A binder for this site had to cover exposed hydrophobic side chains on neighbouring helices while accommodating the charged and polar groups among them. The target was a putative bacterial glycosyl hydrolase, possibly a single domain of it, and the binder was a helical miniprotein of 73 residues. All structures and binding effects described here were computed predictions, not measurements.

Target sequence: MKKLRIIIITCLCFGNLFSQETGVINNKDSQFVKFKSIDIGDCVWTDGFWADKFEIAEKSMVPSMGKLLASDTGHALNNFKIAAGLKEGGEHQGMHWHDGDFYKWMEAALYIYAINKDEKILKEIDDYIAIIGKAQLENGYLQTQITVPGRQPFSERKYHEMYNAGHLYISAIIHHRITGKRNFLDIAIKNADNLYDVFQPQPKELARFGFNQVQIMGLVELYRTTKDKRYLELAEIFVNMRG

Starting binder sequence: SEEFLKDPKNRRLVQKIEPLERTFADWVYQQFLVAKAAEEGNEEQLEKAEKISARLLAKMDKQIDEIEEEAES

This is the structural model for those sequences.
Amino acid sequence: MKKLRIIIITCLCFGNLFSQETGVINNKDSQFVKFKSIDIGDCVWTDGFWADKFEIAEKSMVPSMGKLLASDTGHALNNFKIAAGLKEGGEHQGMHWHDGDFYKWMEAALYIYAINKDEKILKEIDDYIAIIGKAQLENGYLQTQITVPGRQPFSERKYHEMYNAGHLYISAIIHHRITGKRNFLDIAIKNADNLYDVFQPQPKELARFGFNQVQIMGLVELYRTTKDKRYLELAEIFVNMRG
Amino acid sequence: SEEFLKDPKNRRLVQKIEPLERTFADWVYQQFLVAKAAEEGNEEQLEKAEKISARLLAKMDKQIDEIEEEAES
Repeated sequence: MKKLRIIIITCLCFGNLFSQETGVINNKDSQFVKFKSIDIGDCVWTDGFWADKFEIAEKSMVPSMGKLLASDTGHALNNFKIAAGLKEGGEHQGMHWHDGDFYKWMEAALYIYAINKDEKILKEIDDYIAIIGKAQLENGYLQTQITVPGRQPFSERKYHEMYNAGHLYISAIIHHRITGKRNFLDIAIKNADNLYDVFQPQPKELARFGFNQVQIMGLVELYRTTKDKRYLELAEIFVNMRG
Repeated sequence: SEEFLKDPKNRRLVQKIEPLERTFADWVYQQFLVAKAAEEGNEEQLEKAEKISARLLAKMDKQIDEIEEEAES
């Protein structure tokens, strides 16, 4: 229990910081950022306290959390299946942020894959990406807690749409950086394009969806990855809603 | 959960996480400034934002150490 709590905190915090650390390099390495982006497989987890934390995360915690989130009792994968039309008569279950938690787990699993190159991990992730893609609306909107019960997009802050979107972008970018594949990145781009269309006019009734650090980071990294200035513009719009 | 927070150690752990989250939000803002300055070719602002980013990253690293020490105690 205590070691599990430590590992959960370390994976969540360290996963985000670990993925973002590759974007903070000294001035003289700016031309090398694309080629010196820290290959997660090159990160050294071989000694001391950190090696022990990584081994527990790799062998136990990350697989167990993924199995729970994919299970009928964890609901996260099931919510995507219902939204994708792969299950009939189901209801959205669990918390409004379960989509985001599933993306965070996928990010953590991808870091494990980058280090140990276990192709079964990547296969599982890519199978889930296919389901997620089928849950996405034609316009790019992707929020199972909204689409399954038929709620209105961007109606209330309590639905955690920005949290879910931010983790989608971050996880998709990490997937692309580790694998070179675009299957998850294309889902994130489609979603971000929808978000841009909704928020670029800056409608007054939506000003309440201000700053969320995960969403801002996701958009900045999406801009860095795609070179599409719309995502930087969108990030600025949300930063300015912060006040 | 409420059961998680009944343990005073867990409450102290949560209290140490809150500053980390605030520092992370500040660091994210600097990532936005770095991207904007680079896009605009503003080298002075880029250098400033990168220096602040590095300081915030070091601060977060120390905050994570403190959280881990609290959890291990």

Each candidate carried two replacements in the binder and was compared with the current lead, initially the starting design.

The first candidate combined A35R and E39N in helix 2. A35 had rested against target Y223, while E39 had hydrogen-bonded to that tyrosine, touched target L232 and formed a salt bridge with target K229. The pair was predicted to weaken binding greatly, and the binder could not be placed reliably. Crowding by arginine, loss of the negative charge, or both may have been responsible.

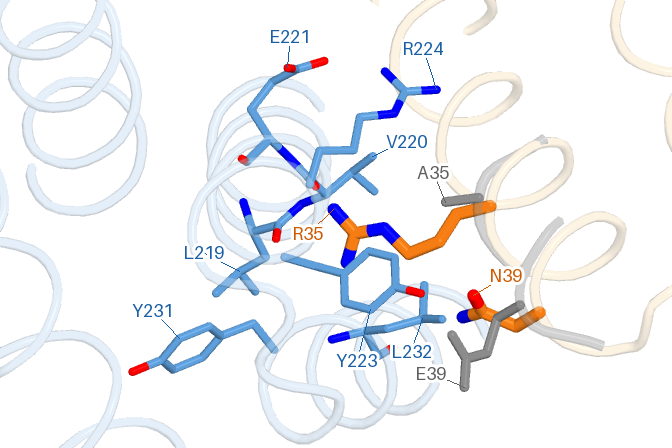
A35R and E39N are overlaid on the earlier pose near target Y223, R224 and L232, with old side chains gray, new ones orange and target residues blue. Only one of the repeated predictions is pictured each time, with dashes for its possible hydrogen bonds; only those that persist from model to model count as bonds in the text.

F4E changed a helix 1 residue with no stable target contact, while V28I enlarged a helix 2 valine lying against target Q213, I216 and M217. A large predicted loss followed, leaving no dependable bound structure. The extra carbon may not have fitted, or glutamate may have disturbed the binder's own packing.

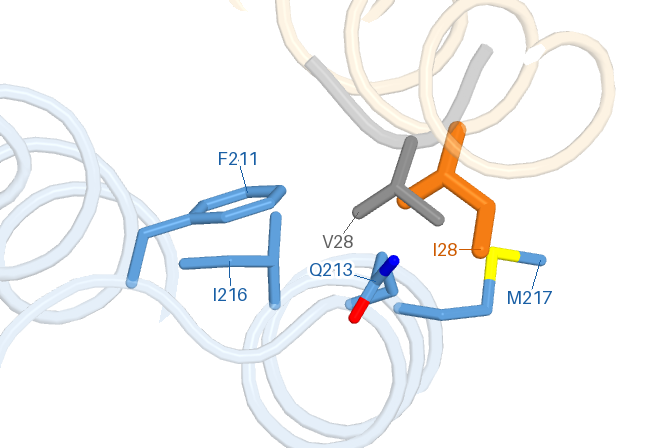
V28I is shown with target Q213, I216 and M217.

In helix 2, F24W enlarged a ring that had touched target Q213, and E39K reversed the charge facing target K229. This candidate was predicted to be very harmful to binding, and its placement was uncertain. Repulsion between the two lysines was a plausible cause, though tryptophan's bulk could have contributed.

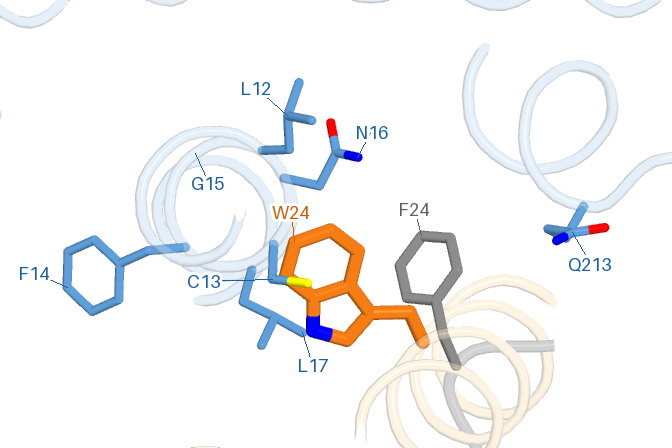
F24W is overlaid on the earlier pose near target L17 and Q213.

D26E lengthened a helix 2 residue without a steady partner, and V28A trimmed the valine beside target Q213, I216 and M217. Together they were predicted to be harmless, but offered no clear gain and were not kept. In a shifted pose, alanine still reached target Q213 and M217 but not I216, and binder L57 met target F35. That new contact may have offset the reduced packing.

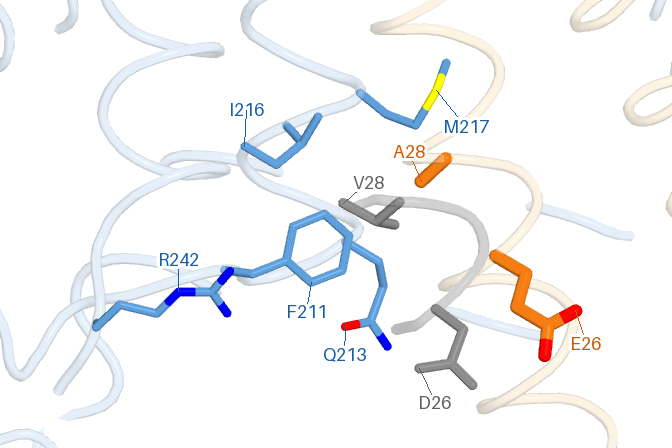
V28A and D26E are shown with target Q213, I216, M217 and R242.

K9E and I17V altered two early helix 2 residues, neither in regular contact with the target. Predicted binding was essentially unchanged, and the current lead stayed. The binder moved, with E9 forming a salt bridge to target R5 and V17 leaning on target I9. Additional contacts apparently did not guarantee a better interface.

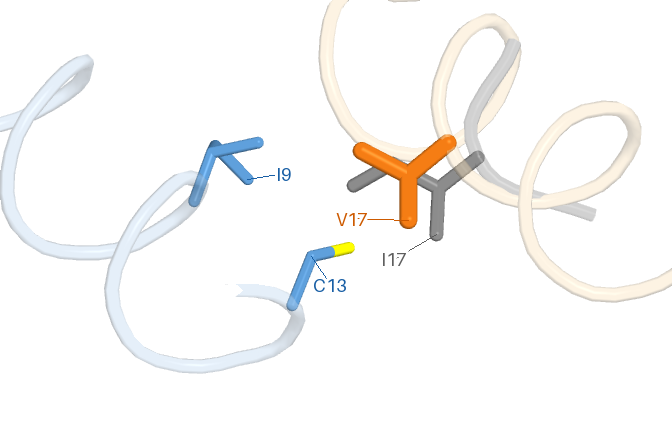
I17V is shown with target I9 and C13.

The next candidate paired K36A, at the helix 2 lysine salt-bridged to target E236, with S53I, at a helix 3 serine lacking a steady target contact. Predicted binding fell sharply, and no trustworthy arrangement emerged. Losing the charge pair was a likely reason, although isoleucine might also have crowded the binder's helices.

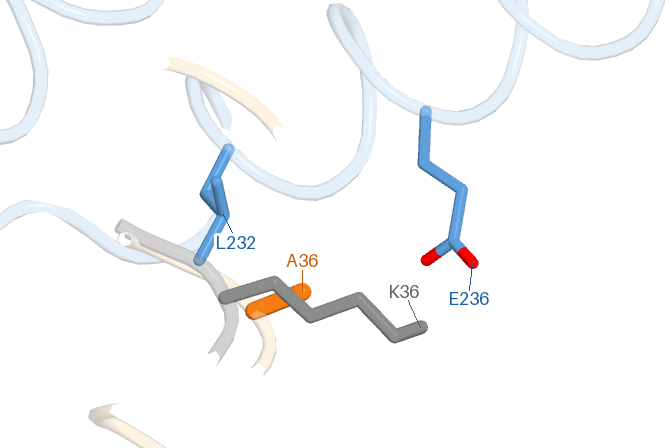
K36A is overlaid on the earlier pose beside target L232 and E236.

L20I and F24Y both lay in helix 2, where L20 had no consistent partner and F24 had met target Q213. The predicted effect was neutral, and neither was retained. As the pose shifted, Y24 only grazed target M217 and binder V28 lost contact with target Q213. This suggested some latitude in packing around that glutamine.

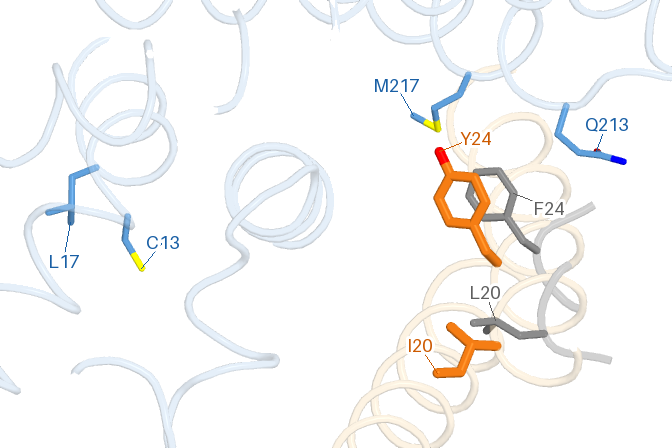
F24Y and L20I are shown with target L17, Q213 and M217.

F4I replaced the helix 1 phenylalanine that lacked a stable contact, and A35S added a hydroxyl to the alanine against target Y223. The result was a severe predicted loss, with no reliable complex. As with arginine earlier, serine may have suited this spot less well than a small nonpolar group, but position 4 had also been changed in a previous loss.

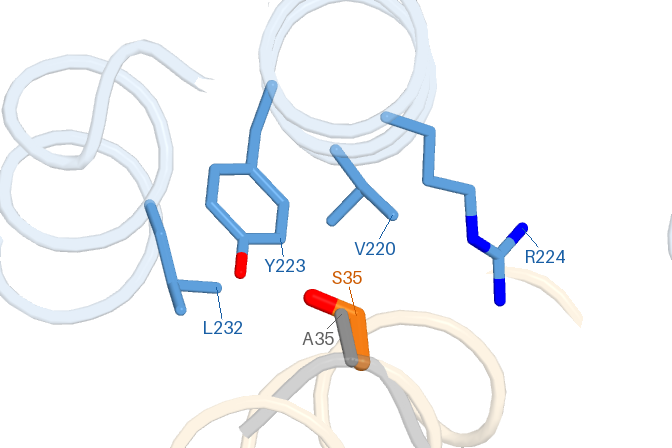
A35S is overlaid on the earlier pose near target V220, Y223 and L232.

F32V shrank the helix 2 ring that had spanned target L232, A235, E236 and V239, while E39K replaced the partner of target K229. These replacements were predicted to weaken binding markedly. No new contacts could be assigned, but valine probably covered less of the hydrophobic patch, and the reversed charge may have added repulsion.

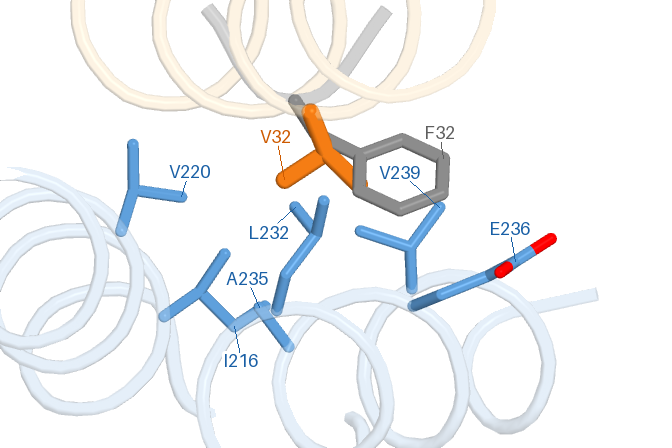
F32V is shown with target L232, A235, E236 and V239.

I17F and E39F put phenylalanine at a position without steady contact and at the one engaging target Y223, K229 and L232. The predicted loss was again large, and the binding mode was unresolved. At position 39, phenylalanine could supply neither the hydrogen bond nor the salt bridge, which may have outweighed any extra packing.

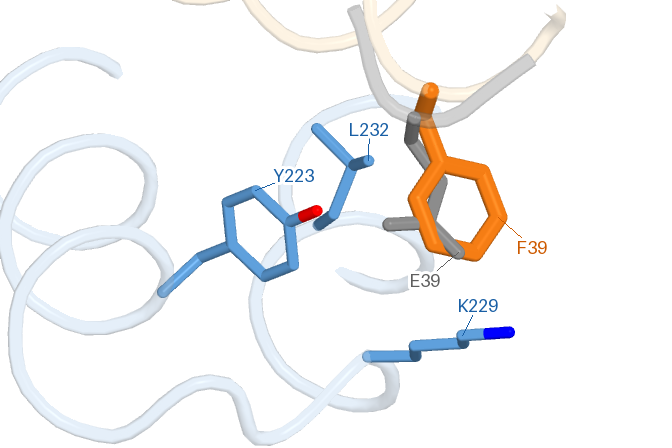
E39F is overlaid on the earlier pose beside target Y223, K229 and L232.

Q31F changed a helix 2 glutamine lying against target M217, and E47Y a helix 3 glutamate with no regular target partner. The combination was predicted to be highly harmful. Without a credible pose, contacts could not explain this, although a rigid nonpolar ring might have fitted poorly beside target E221 and R224.

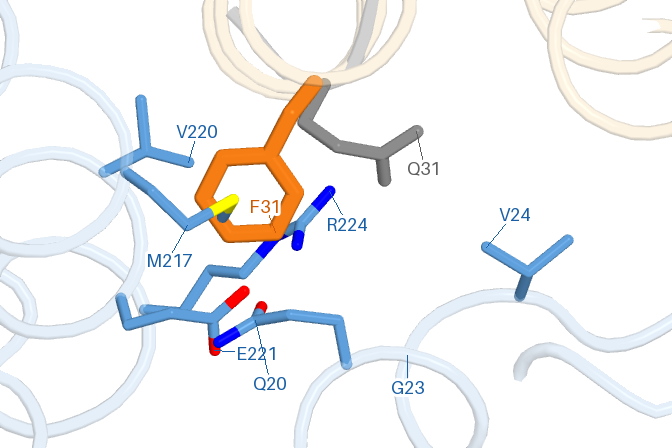
Q31F is overlaid on the earlier pose near target M217, E221 and R224.

V28T and F32I altered adjacent turns of helix 2, which had covered target Q213, I216 and M217 and target L232, A235, E236 and V239, respectively. Binding was predicted to be far weaker, with no well-defined placement. A hydroxyl among hydrophobic neighbours and the removal of a broad ring could each have spoiled the central packing.

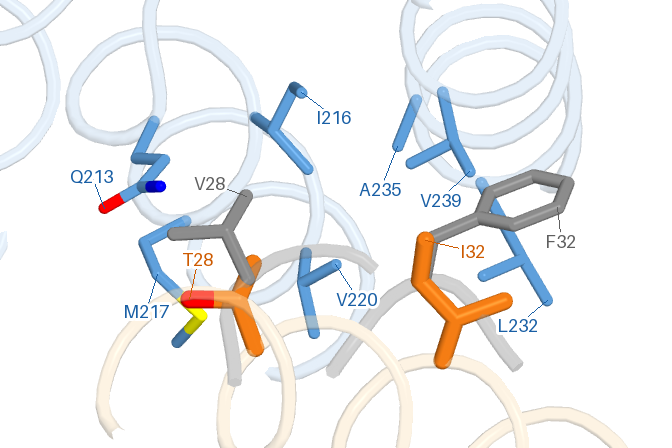
F32I and V28T are shown with target I216, M217, L232 and V239.

V34W enlarged a helix 2 valine that had only brushed target R224, and E39V removed the carboxylate serving target Y223 and K229. A steep predicted loss resulted, and the bound geometry was uncertain. This fitted a need for glutamate at position 39, without excluding a clash from tryptophan.

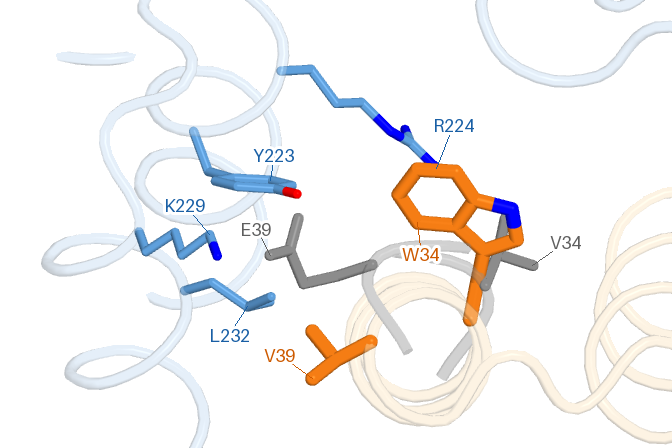
E39V and V34W are overlaid on the earlier pose near target Y223, R224 and K229.

In helix 3, E50A removed a charge with no steady target partner, while E72R replaced a glutamate that had touched target F49 and paired with target K53. The two were predicted to weaken binding severely, and no dependable pose was found. Arginine may have repelled that lysine, and the binder's reduced negative charge may also have mattered.

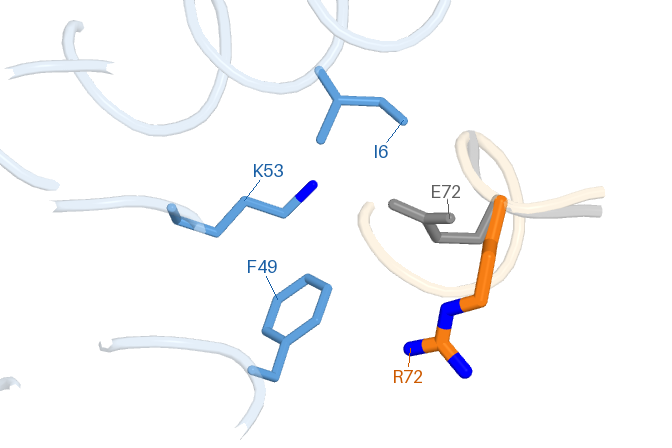
E72R is overlaid on the earlier pose near target F49 and K53.

V34I added a carbon to the valine that had skimmed target R224, and Q63E introduced a charge at a helix 3 position without stable contact. This pair was predicted to be helpful, and the candidate became the current lead. The pose shifted, but I34 still scarcely reached target R224, E63 found no steady partner, and binder V28 lost contact with target Q213. The contacts did not explain the gain.

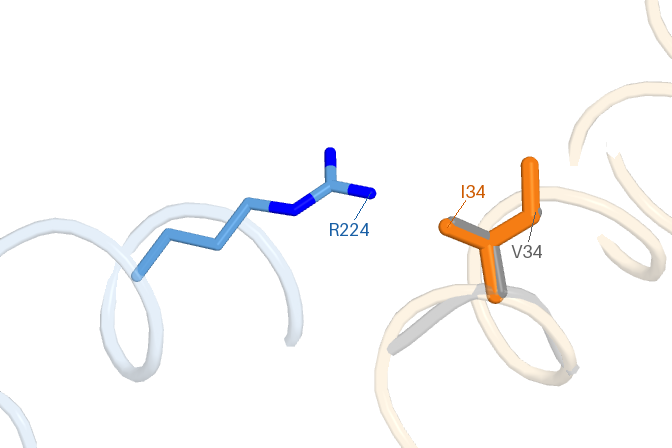
V34I is shown beside target R224, with the old binder overlaid on the new pose.

On that background, L46A and S53A placed alanines at two helix 3 positions that had no consistent target contact. A further predicted gain followed, and both were kept. Neither alanine engaged the target steadily, but the binder shifted and its F24 gained contact with target V214. Alanine favors helices and may have adjusted the binder's internal packing, though neither replacement could be credited alone.

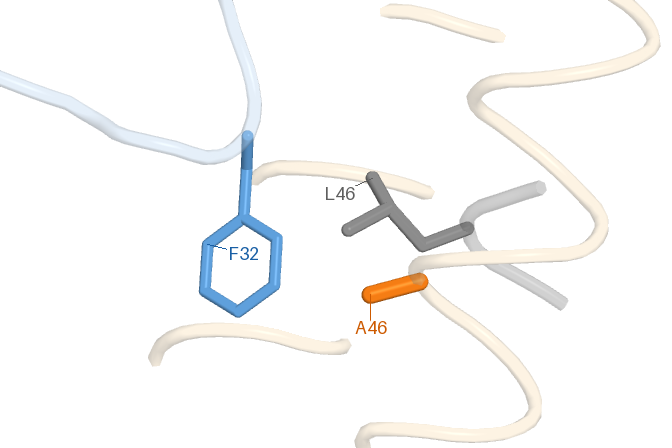
L46A is shown with target F32.

This candidate, carrying V34I, Q63E, L46A and S53A, was the best overall. It was predicted to bind far better than the starting design, and its interface was modelled with confidence.

Final binder sequence: SEEFLKDPKNRRLVQKIEPLERTFADWVYQQFLIAKAAEEGNEEQAEKAEKIAARLLAKMDKEIDEIEEEAES

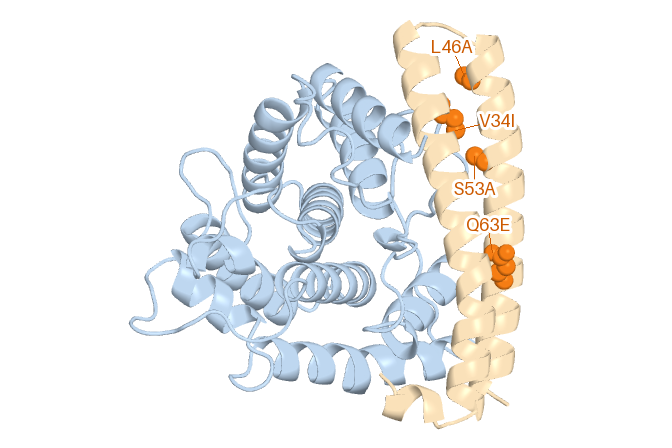
The final complex is shown with the target pale blue, the binder pale orange and side chains differing from the start as orange spheres.

Overall, the predictions favored a binder helix with a hydrophobic centre and matched charges at its edge. Binder W27 and V28 covered target M217, with V28 also reaching target I216. The broad ring of binder F32 lay across target L232, A235, E236 and V239, while binder Y29 met target V239, F24 met target Q213 and V214, and the small A35 met target Y223. At the edge, binder K36 paired with target E236, E39 with target K229 and Y223, and helix 3 residue E72 with target K53. In the final model, binder Q31 also hydrogen-bonded to target R224, A25 shared a backbone hydrogen bond with target R242, and the nonpolar F4, V14 and I17 covered target L17 and F18.

The changes to avoid, on these predictions, were above all the removal of binder E39, followed by shrinking F32, breaking the other salt bridges, and adding bulk or polarity at positions 28 and 35. Replacing F4 or making position 31 aromatic was also suspect, although every such judgment rested on paired replacements. Alanine at 28 and tyrosine at 24 were tolerated. The predicted gains came from preserving the main contact residues while making modest changes at or beyond the rim of the interface.